Student: What chemical problem does this site on peptidoglycan-binding protein pose?

Tutor: It is a mostly helical surface where tryptophans and tyrosines lie among small alanines, with lysines and a glutamate nearby. A binder has to fit that uneven, water-avoiding patch while accommodating the charges around it.

Student: The target sequence is: MAGTAVLLGGALATAPAALAAPAADTCRGVSTVGLYCGYDPGTKWAEQGSKGAHVKEIQALINETTVYRKASGKRLSVDGDFGPATKAAVTWFQWYYIGESASDGIVGPQTWKELRYGKR

The starting minibinder, 65 residues long, is: QPPAKKKRLDPATADRELRRRLIAFFAENGGDADALVSFYFSLLREYDLTRDEKFAGWRVVMSLI

The two are predicted to dock like this:
Amino acid sequence: MAGTAVLLGGALATAPAALAAPAADTCRGVSTVGLYCGYDPGTKWAEQGSKGAHVKEIQALINETTVYRKASGKRLSVDGDFGPATKAAVTWFQWYYIGESASDGIVGPQTWKELRYGKR
Amino acid sequence: QPPAKKKRLDPATADRELRRRLIAFFAENGGDADALVSFYFSLLREYDLTRDEKFAGWRVVMSLI
């Protein structure tokens, strides 16, 4: 999206009200769900090979509600596909926020509880 | 017996050594992502690392997989 015409002699220069770079997901606290990024309010089991909206929710929660992006220097693709990068990110999340013994790369009840309700 | 002491390296040395070991391990083990992640956590047990040093090492892991 281009900005407004250049000939703004003292007139309003619109920065391109143009599309900013695609925004990160918006995540917020929701009563009865916990932290919620808009993809799936449930807590379905997820592991490498899983696909769907619950995987998108996991990916978004890690990106937006944790220090993962600072720690890793990058953002998980929120593609709903639980691949090796998502498994590594979950394993890291479990290690950093829960403890080494929980770090199996699988999102079961304990990991969902931390994703939804963990203090951070 | 007291627990084994972690090695403390200066920050520049820690960064260089973690990067070297992670890259070498990944290559020697056929690019196995799960093995690399497990090896990374073993390095966290071996070295006394600051948070920034842990994150720098993790960035190497994520860049490889």

What kind of evidence do we have?

Tutor: Every structure and every change in binding here is computed, not measured. Each round is compared with the working design, the best one so far.

Student: What happens to binding when the binder carries aspartate in place of Arg51, leucine in place of Phe55 and tyrosine in place of Ile65?

Tutor: In helix 3, Arg51 sits near the target's like-charged Lys70, and Phe55 rests against target Lys70, Ala71 and Tyr96. The terminal Ile65 grazes target Pro84 and Ala88. Predicted binding deteriorates sharply, and no reliable bound arrangement emerges. Losing the ring at 55 may matter, but the edits cannot be separated.

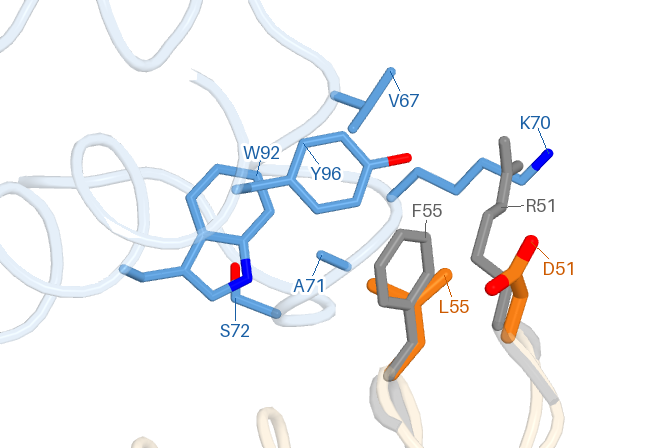
Aspartate in place of Arg51 and leucine in place of Phe55, overlaid on the earlier pose near target Lys70, Ala71 and Tyr96, with old side chains gray, new ones orange and target residues blue. Dashes in these pictures mark polar contacts in a single prediction; the discussion ignores those that don't recur across predictions.

Student: Would phenylalanine in place of Arg51, removing that positive charge beside target Lys70, help or hurt?

Tutor: It is predicted to hurt badly. The new ring lies against target Tyr96, which looks reasonable, so the contacts do not explain the loss.

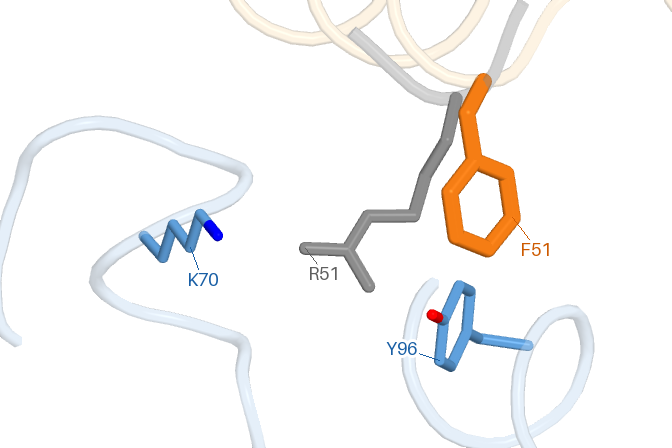
Phenylalanine in place of Arg51, with target Lys70 and Tyr96.

Student: Explain what threonine in place of Ile65 does, given that the isoleucine only brushes target Pro84 and Ala88.

Tutor: It greatly impairs predicted binding, and the binder's placement becomes uncertain. A nonpolar residue may help settle the end of the chain, though such light contact hardly accounts for the effect.

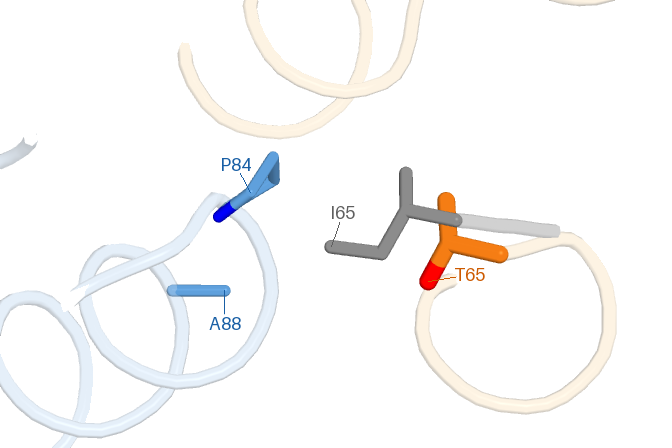
Threonine in place of Ile65, with target Pro84 and Ala88.

Student: In helix 2, Phe41 leans on target Thr91 and Trp95. Does tryptophan in its place hurt binding?

Tutor: Yes, modelled binding falls steeply. The tryptophan keeps those partners and reaches target Trp92, but binder Arg45 stops packing against target Glu100. Perhaps the larger ring shifts how the helix sits.

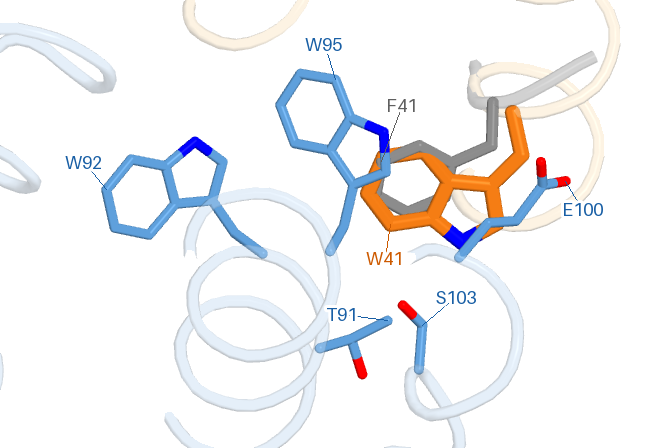
Tryptophan in place of Phe41, with target Thr91, Trp92, Trp95 and Glu100.

Student: What happens with histidine in place of Val37, tyrosine in place of Arg45 and tyrosine in place of Phe55?

Tutor: In helix 2, Val37 touches target Thr91 and Arg45 forms a salt bridge with target Glu100, while Phe55 covers target Lys70, Ala71 and Tyr96. Binding is expected to deteriorate greatly, with no trustworthy complex to inspect. Removing the charge pair or adding polar groups to packed positions could each contribute.

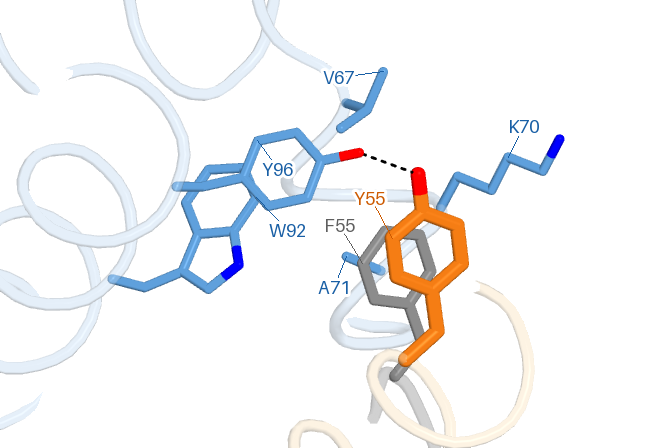
Tyrosine in place of Phe55, with target Lys70, Ala71 and Tyr96.

Student: Would leucine in place of Phe41, tyrosine in place of Phe55 and methionine in place of Trp58 help or hurt?

Tutor: Trp58, in helix 3, meets target Ser72, Ala88 and Trp92, while the phenylalanines cover the patches around target Trp95 and Tyr96. The combination hurts severely in the prediction, leaving the binding geometry unresolved. Flexible chains may be poor substitutes for flat rings here, though no edit can be blamed alone.

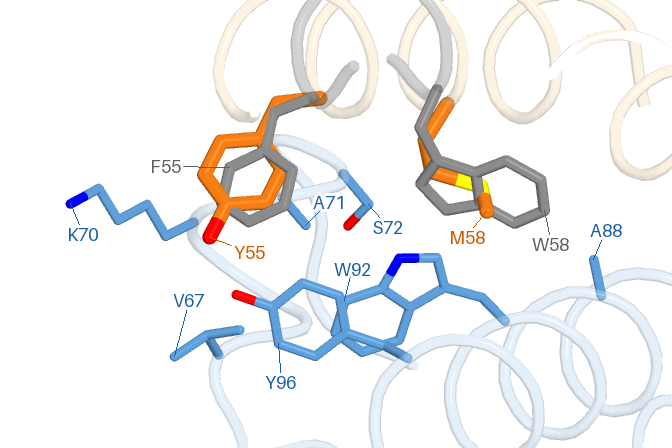
Tyrosine in place of Phe55 and methionine in place of Trp58, with target Ser72, Trp92 and Tyr96.

Student: Explain the effect of histidine in place of Arg45, leucine in place of Lys54 and tyrosine in place of Trp58.

Tutor: Arg45 pairs with target Glu100, Lys54 in helix 3 lies along target Trp95, and Trp58 meets target Ser72, Ala88 and Trp92. Computed binding is strongly impaired, so the starting sequence remains the working design. Without a dependable model of the complex, the cause stays open.

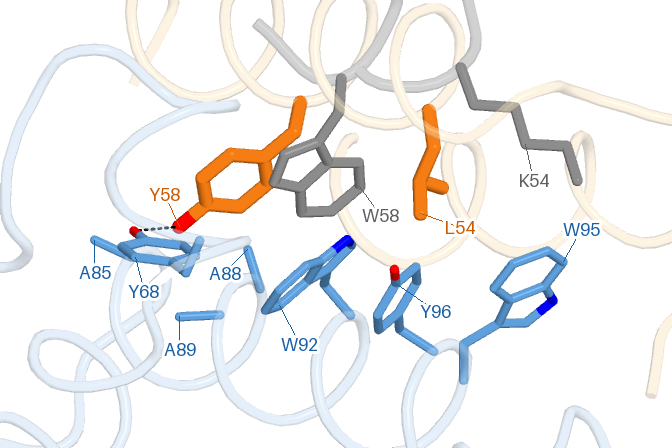
Tyrosine in place of Trp58 and leucine in place of Lys54, with target Tyr68, Trp92 and Trp95.

Student: Lys7 is in a binder loop with no lasting target contact. Does isoleucine in its place hurt?

Tutor: No, it helps predicted binding and joins the working design. Ile7 has no steady partner either. Elsewhere, binder Arg59 gains a hydrogen bond to the backbone of target Ala71, and Phe55 loses touch with target Lys70. The benefit is presumably indirect, and these shifts do not clearly explain it.

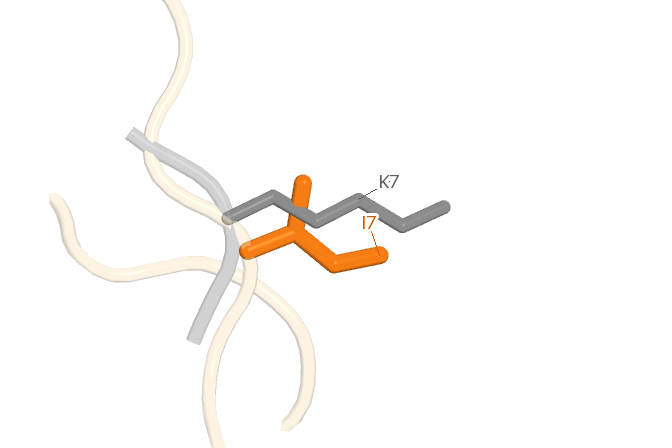
Isoleucine in place of Lys7, with no target residue near enough to draw.

Student: Met62, in helix 3, touches target Lys74 and Ala85 and makes a backbone hydrogen bond with that lysine. What happens with aspartate in its place?

Tutor: Modelled binding deteriorates sharply. Asp62 forms a salt bridge with Lys74 but leaves Ala85, and the previous round's shifts at Phe55 and Arg59 reverse. The charge pair probably cannot repay the lost nonpolar packing and the cost of stripping water from aspartate.

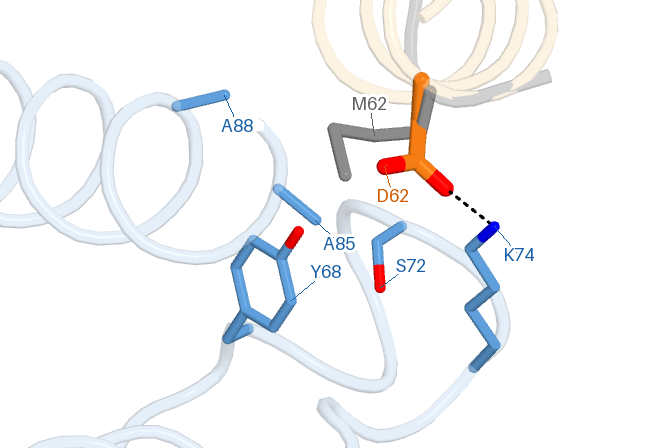
Aspartate in place of Met62, with target Lys74, Ala85 and Ala88.

Student: Would glutamate in place of Ile23, a helix 1 residue with no regular target partner, help or hurt?

Tutor: Neither, really: predicted binding is about level, and the edit is not kept. Glu23 also stays out of the interface, which may be why, although Arg59 loses its bond to target Ala71.

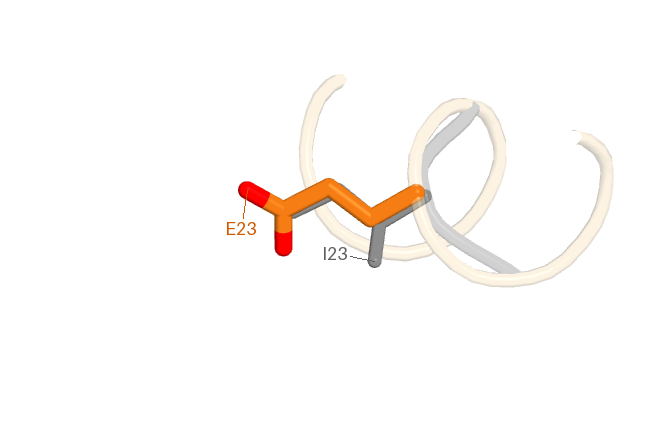
Glutamate in place of Ile23, with no target residue close enough to show.

Student: Arg59, in helix 3, hydrogen-bonds to the backbone of target Lys70 and Ala71 and touches Ser72. Explain what serine in its place does.

Tutor: It enhances predicted binding, so the working design now carries Ile7 and Ser59. Serine gives up those bonds but still touches Ser72. Meanwhile Phe55 reaches target Val67, Trp58 reaches target Ala71, and Met62 reaches target Ser72. A small side chain may let the helix settle closer.

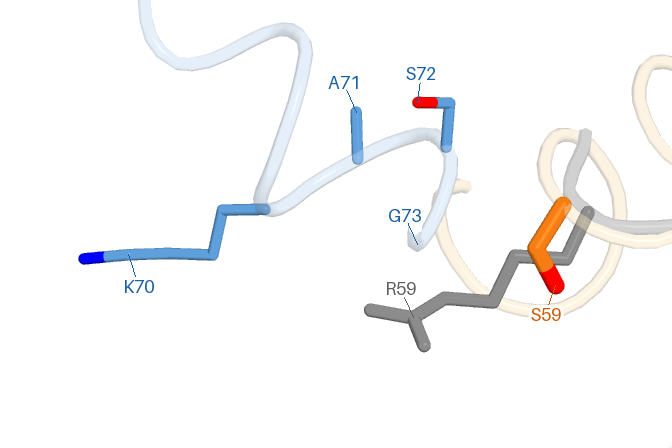
Serine in place of Arg59, with target Lys70, Ala71 and Ser72.

Student: Met62 now nestles among target Ser72, Lys74, Ala85 and Ala88. Does isoleucine in its place hurt?

Tutor: Yes, expected binding drops a long way, and the binder cannot be placed reliably. Isoleucine is also nonpolar, but its shorter, branched shape may lack methionine's reach.

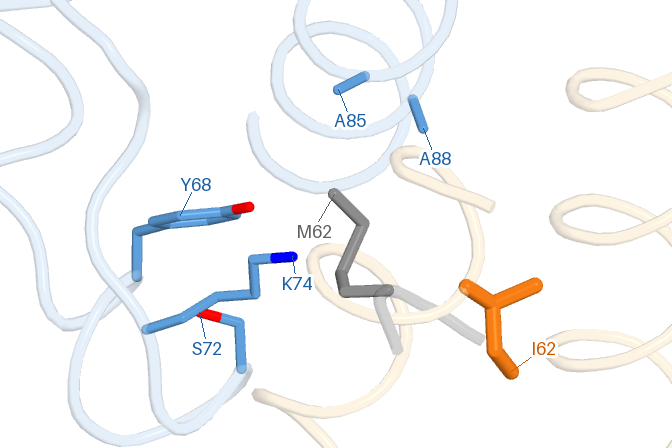
Isoleucine in place of Met62, overlaid on the earlier pose with target Ser72, Lys74, Ala85 and Ala88.

Student: What happens with tyrosine in place of Met62, among those same neighbors?

Tutor: Predicted binding deteriorates greatly, again without a credible bound structure. With the aspartate and isoleucine results, this suggests a spot suited to a slender, flexible, nonpolar chain.

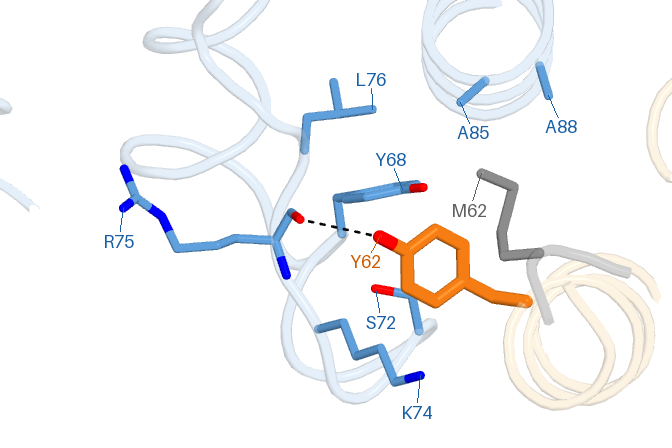
Tyrosine in place of Met62, with target Tyr68, Ser72, Lys74 and Ala85.

Student: Phe55 currently contacts target Val67, Lys70, Ala71 and Tyr96. Would tryptophan in its place help or hurt?

Tutor: Neither, by the prediction, so phenylalanine stays. Tryptophan keeps the same partners, while Ser59 gains a hydrogen bond to the backbone of target Ser72 and Trp58 parts from target Ala71. There seems to be room for a larger ring but no reward for it.

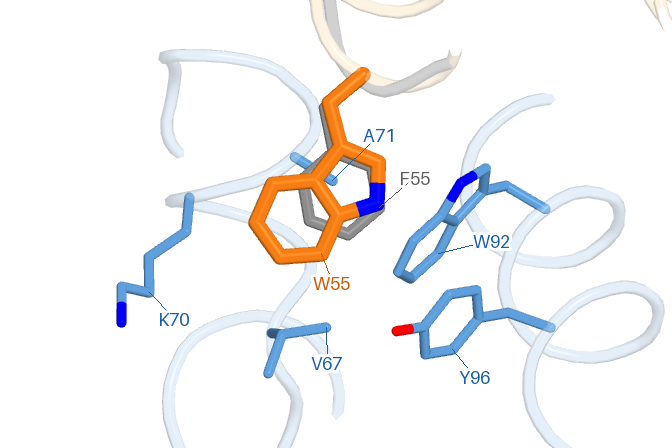
Tryptophan in place of Phe55, with target Val67, Lys70, Ala71 and Tyr96.

Student: Explain what isoleucine in place of Phe55 does on that same patch.

Tutor: It severely impairs computed binding, and no clear docking remains. Since tryptophan is tolerated, the patch probably needs a broad aromatic face, which a compact branched chain cannot supply.

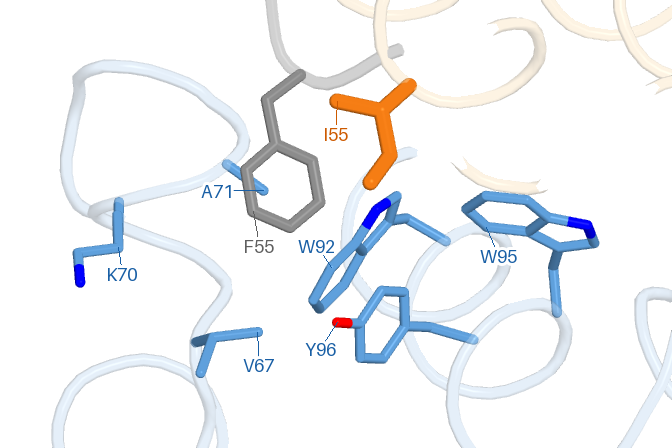
Isoleucine in place of Phe55, with target Val67, Trp92 and Tyr96.

Student: Asp34, in helix 2, sits against target Lys87 in a salt bridge. Does isoleucine in its place hurt?

Tutor: Yes, heavily, according to the prediction, and the complex becomes uncertain. Isoleucine cannot pair with a charge, so the bridge may be helping to position the helix.

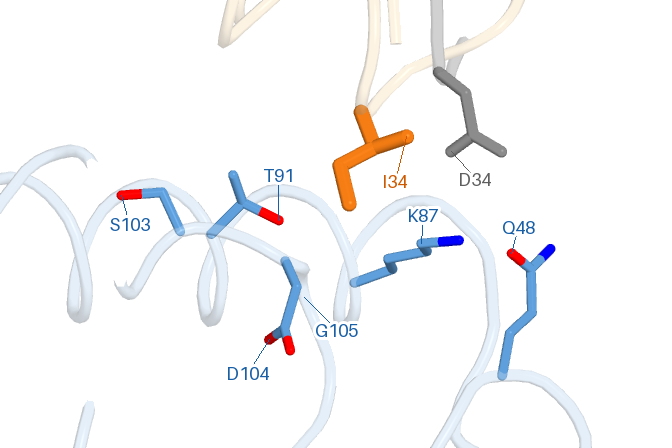
Isoleucine in place of Asp34, with target Gln48, Lys87 and Thr91.

Student: What happens with phenylalanine in place of Leu44, leucine in place of Arg51 and phenylalanine in place of Trp58?

Tutor: Leu44, in helix 2, touches target Trp95. Arg51 by now hydrogen-bonds to target Tyr96, and Trp58 contacts target Ala71, Ser72, Ala88 and Trp92. Predicted binding improves, and all three edits enter the working design.

Phe44 lies on Trp95, Leu51 rests on Tyr96, and Phe58 trades Ala88 for target Tyr68. Phe55 gains target Trp92 and Ser59 bonds to the backbone of Ser72, while Met62 loses its backbone bond with target Lys74. The nonpolar surfaces may mesh better, but the credit belongs to the set, especially as phenylalanine at 51 also reaches Tyr96 and fares badly.

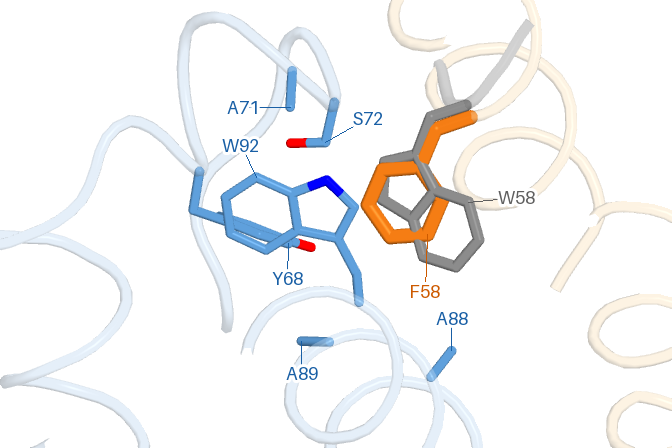
Phenylalanine in place of Trp58, with target Tyr68, Ala71, Ser72 and Trp92.

Student: Would phenylalanine in place of Lys54, which lies along target Trp95, help or hurt?

Tutor: It is predicted to hurt greatly and is not kept. The ring still touches Trp95, but Phe55 loses target Trp92. Another ring may crowd its neighbors, or lysine's positive charge may suit the face of tryptophan.

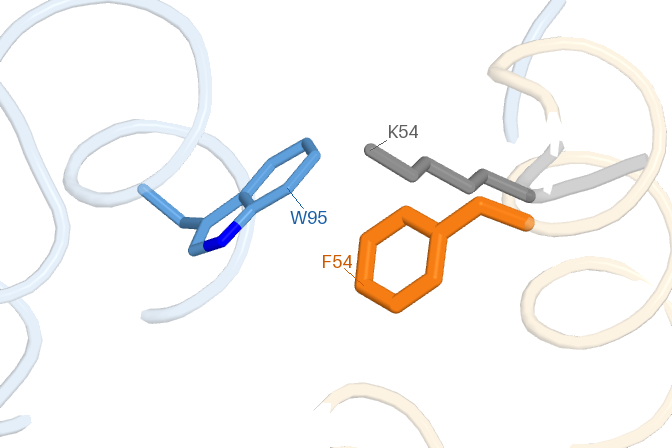
Phenylalanine in place of Lys54, with target Trp95.

Student: Which design is best overall?

Tutor: The one carrying Ile7, Phe44, Leu51, Phe58 and Ser59. Its predicted binding is far better than at the start, and its interface is modelled with confidence. Its sequence is: QPPAKKIRLDPATADRELRRRLIAFFAENGGDADALVSFYFSLFREYDLTLDEKFAGFSVVMSLI

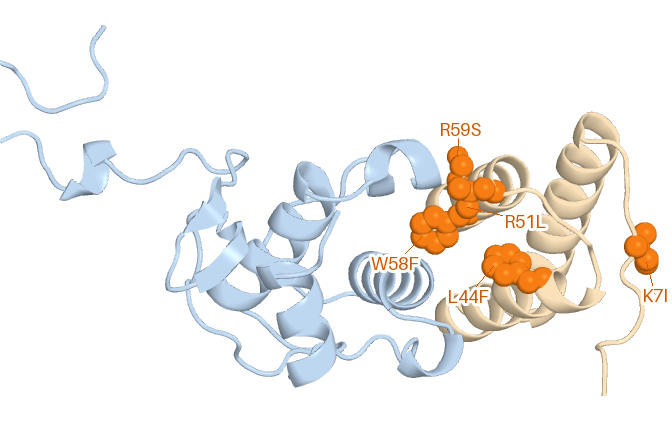
The whole final complex, with the target pale blue, the binder pale orange and side chains that differ from the start as orange spheres.

Student: So what does this target want from a binder?

Tutor: The predictions favor two helices covering its aromatic patch. On helix 2, they favor an acidic Asp34 opposite target Lys87, a compact Val37 against target Ala88 and Thr91, and phenylalanines at 41 and 44 on target Trp95. On helix 3, they favor Lys54 along that tryptophan, a broad aromatic residue at 55 beside target Tyr96, a small serine at 59 against target Ser72, and a flexible Met62 reaching target Ala85 and Ala88. Leu51 and Phe58 complete the nonpolar face, though they and Phe44 are supported only together.

They argue against enlarging Phe41, putting phenylalanine at 51 or 54, removing the ring at 55 or the charge at 34, making 62 charged, branched or aromatic, and replacing Ile65 with threonine. Close fit appears to matter more here than simply adding rings or polar bonds.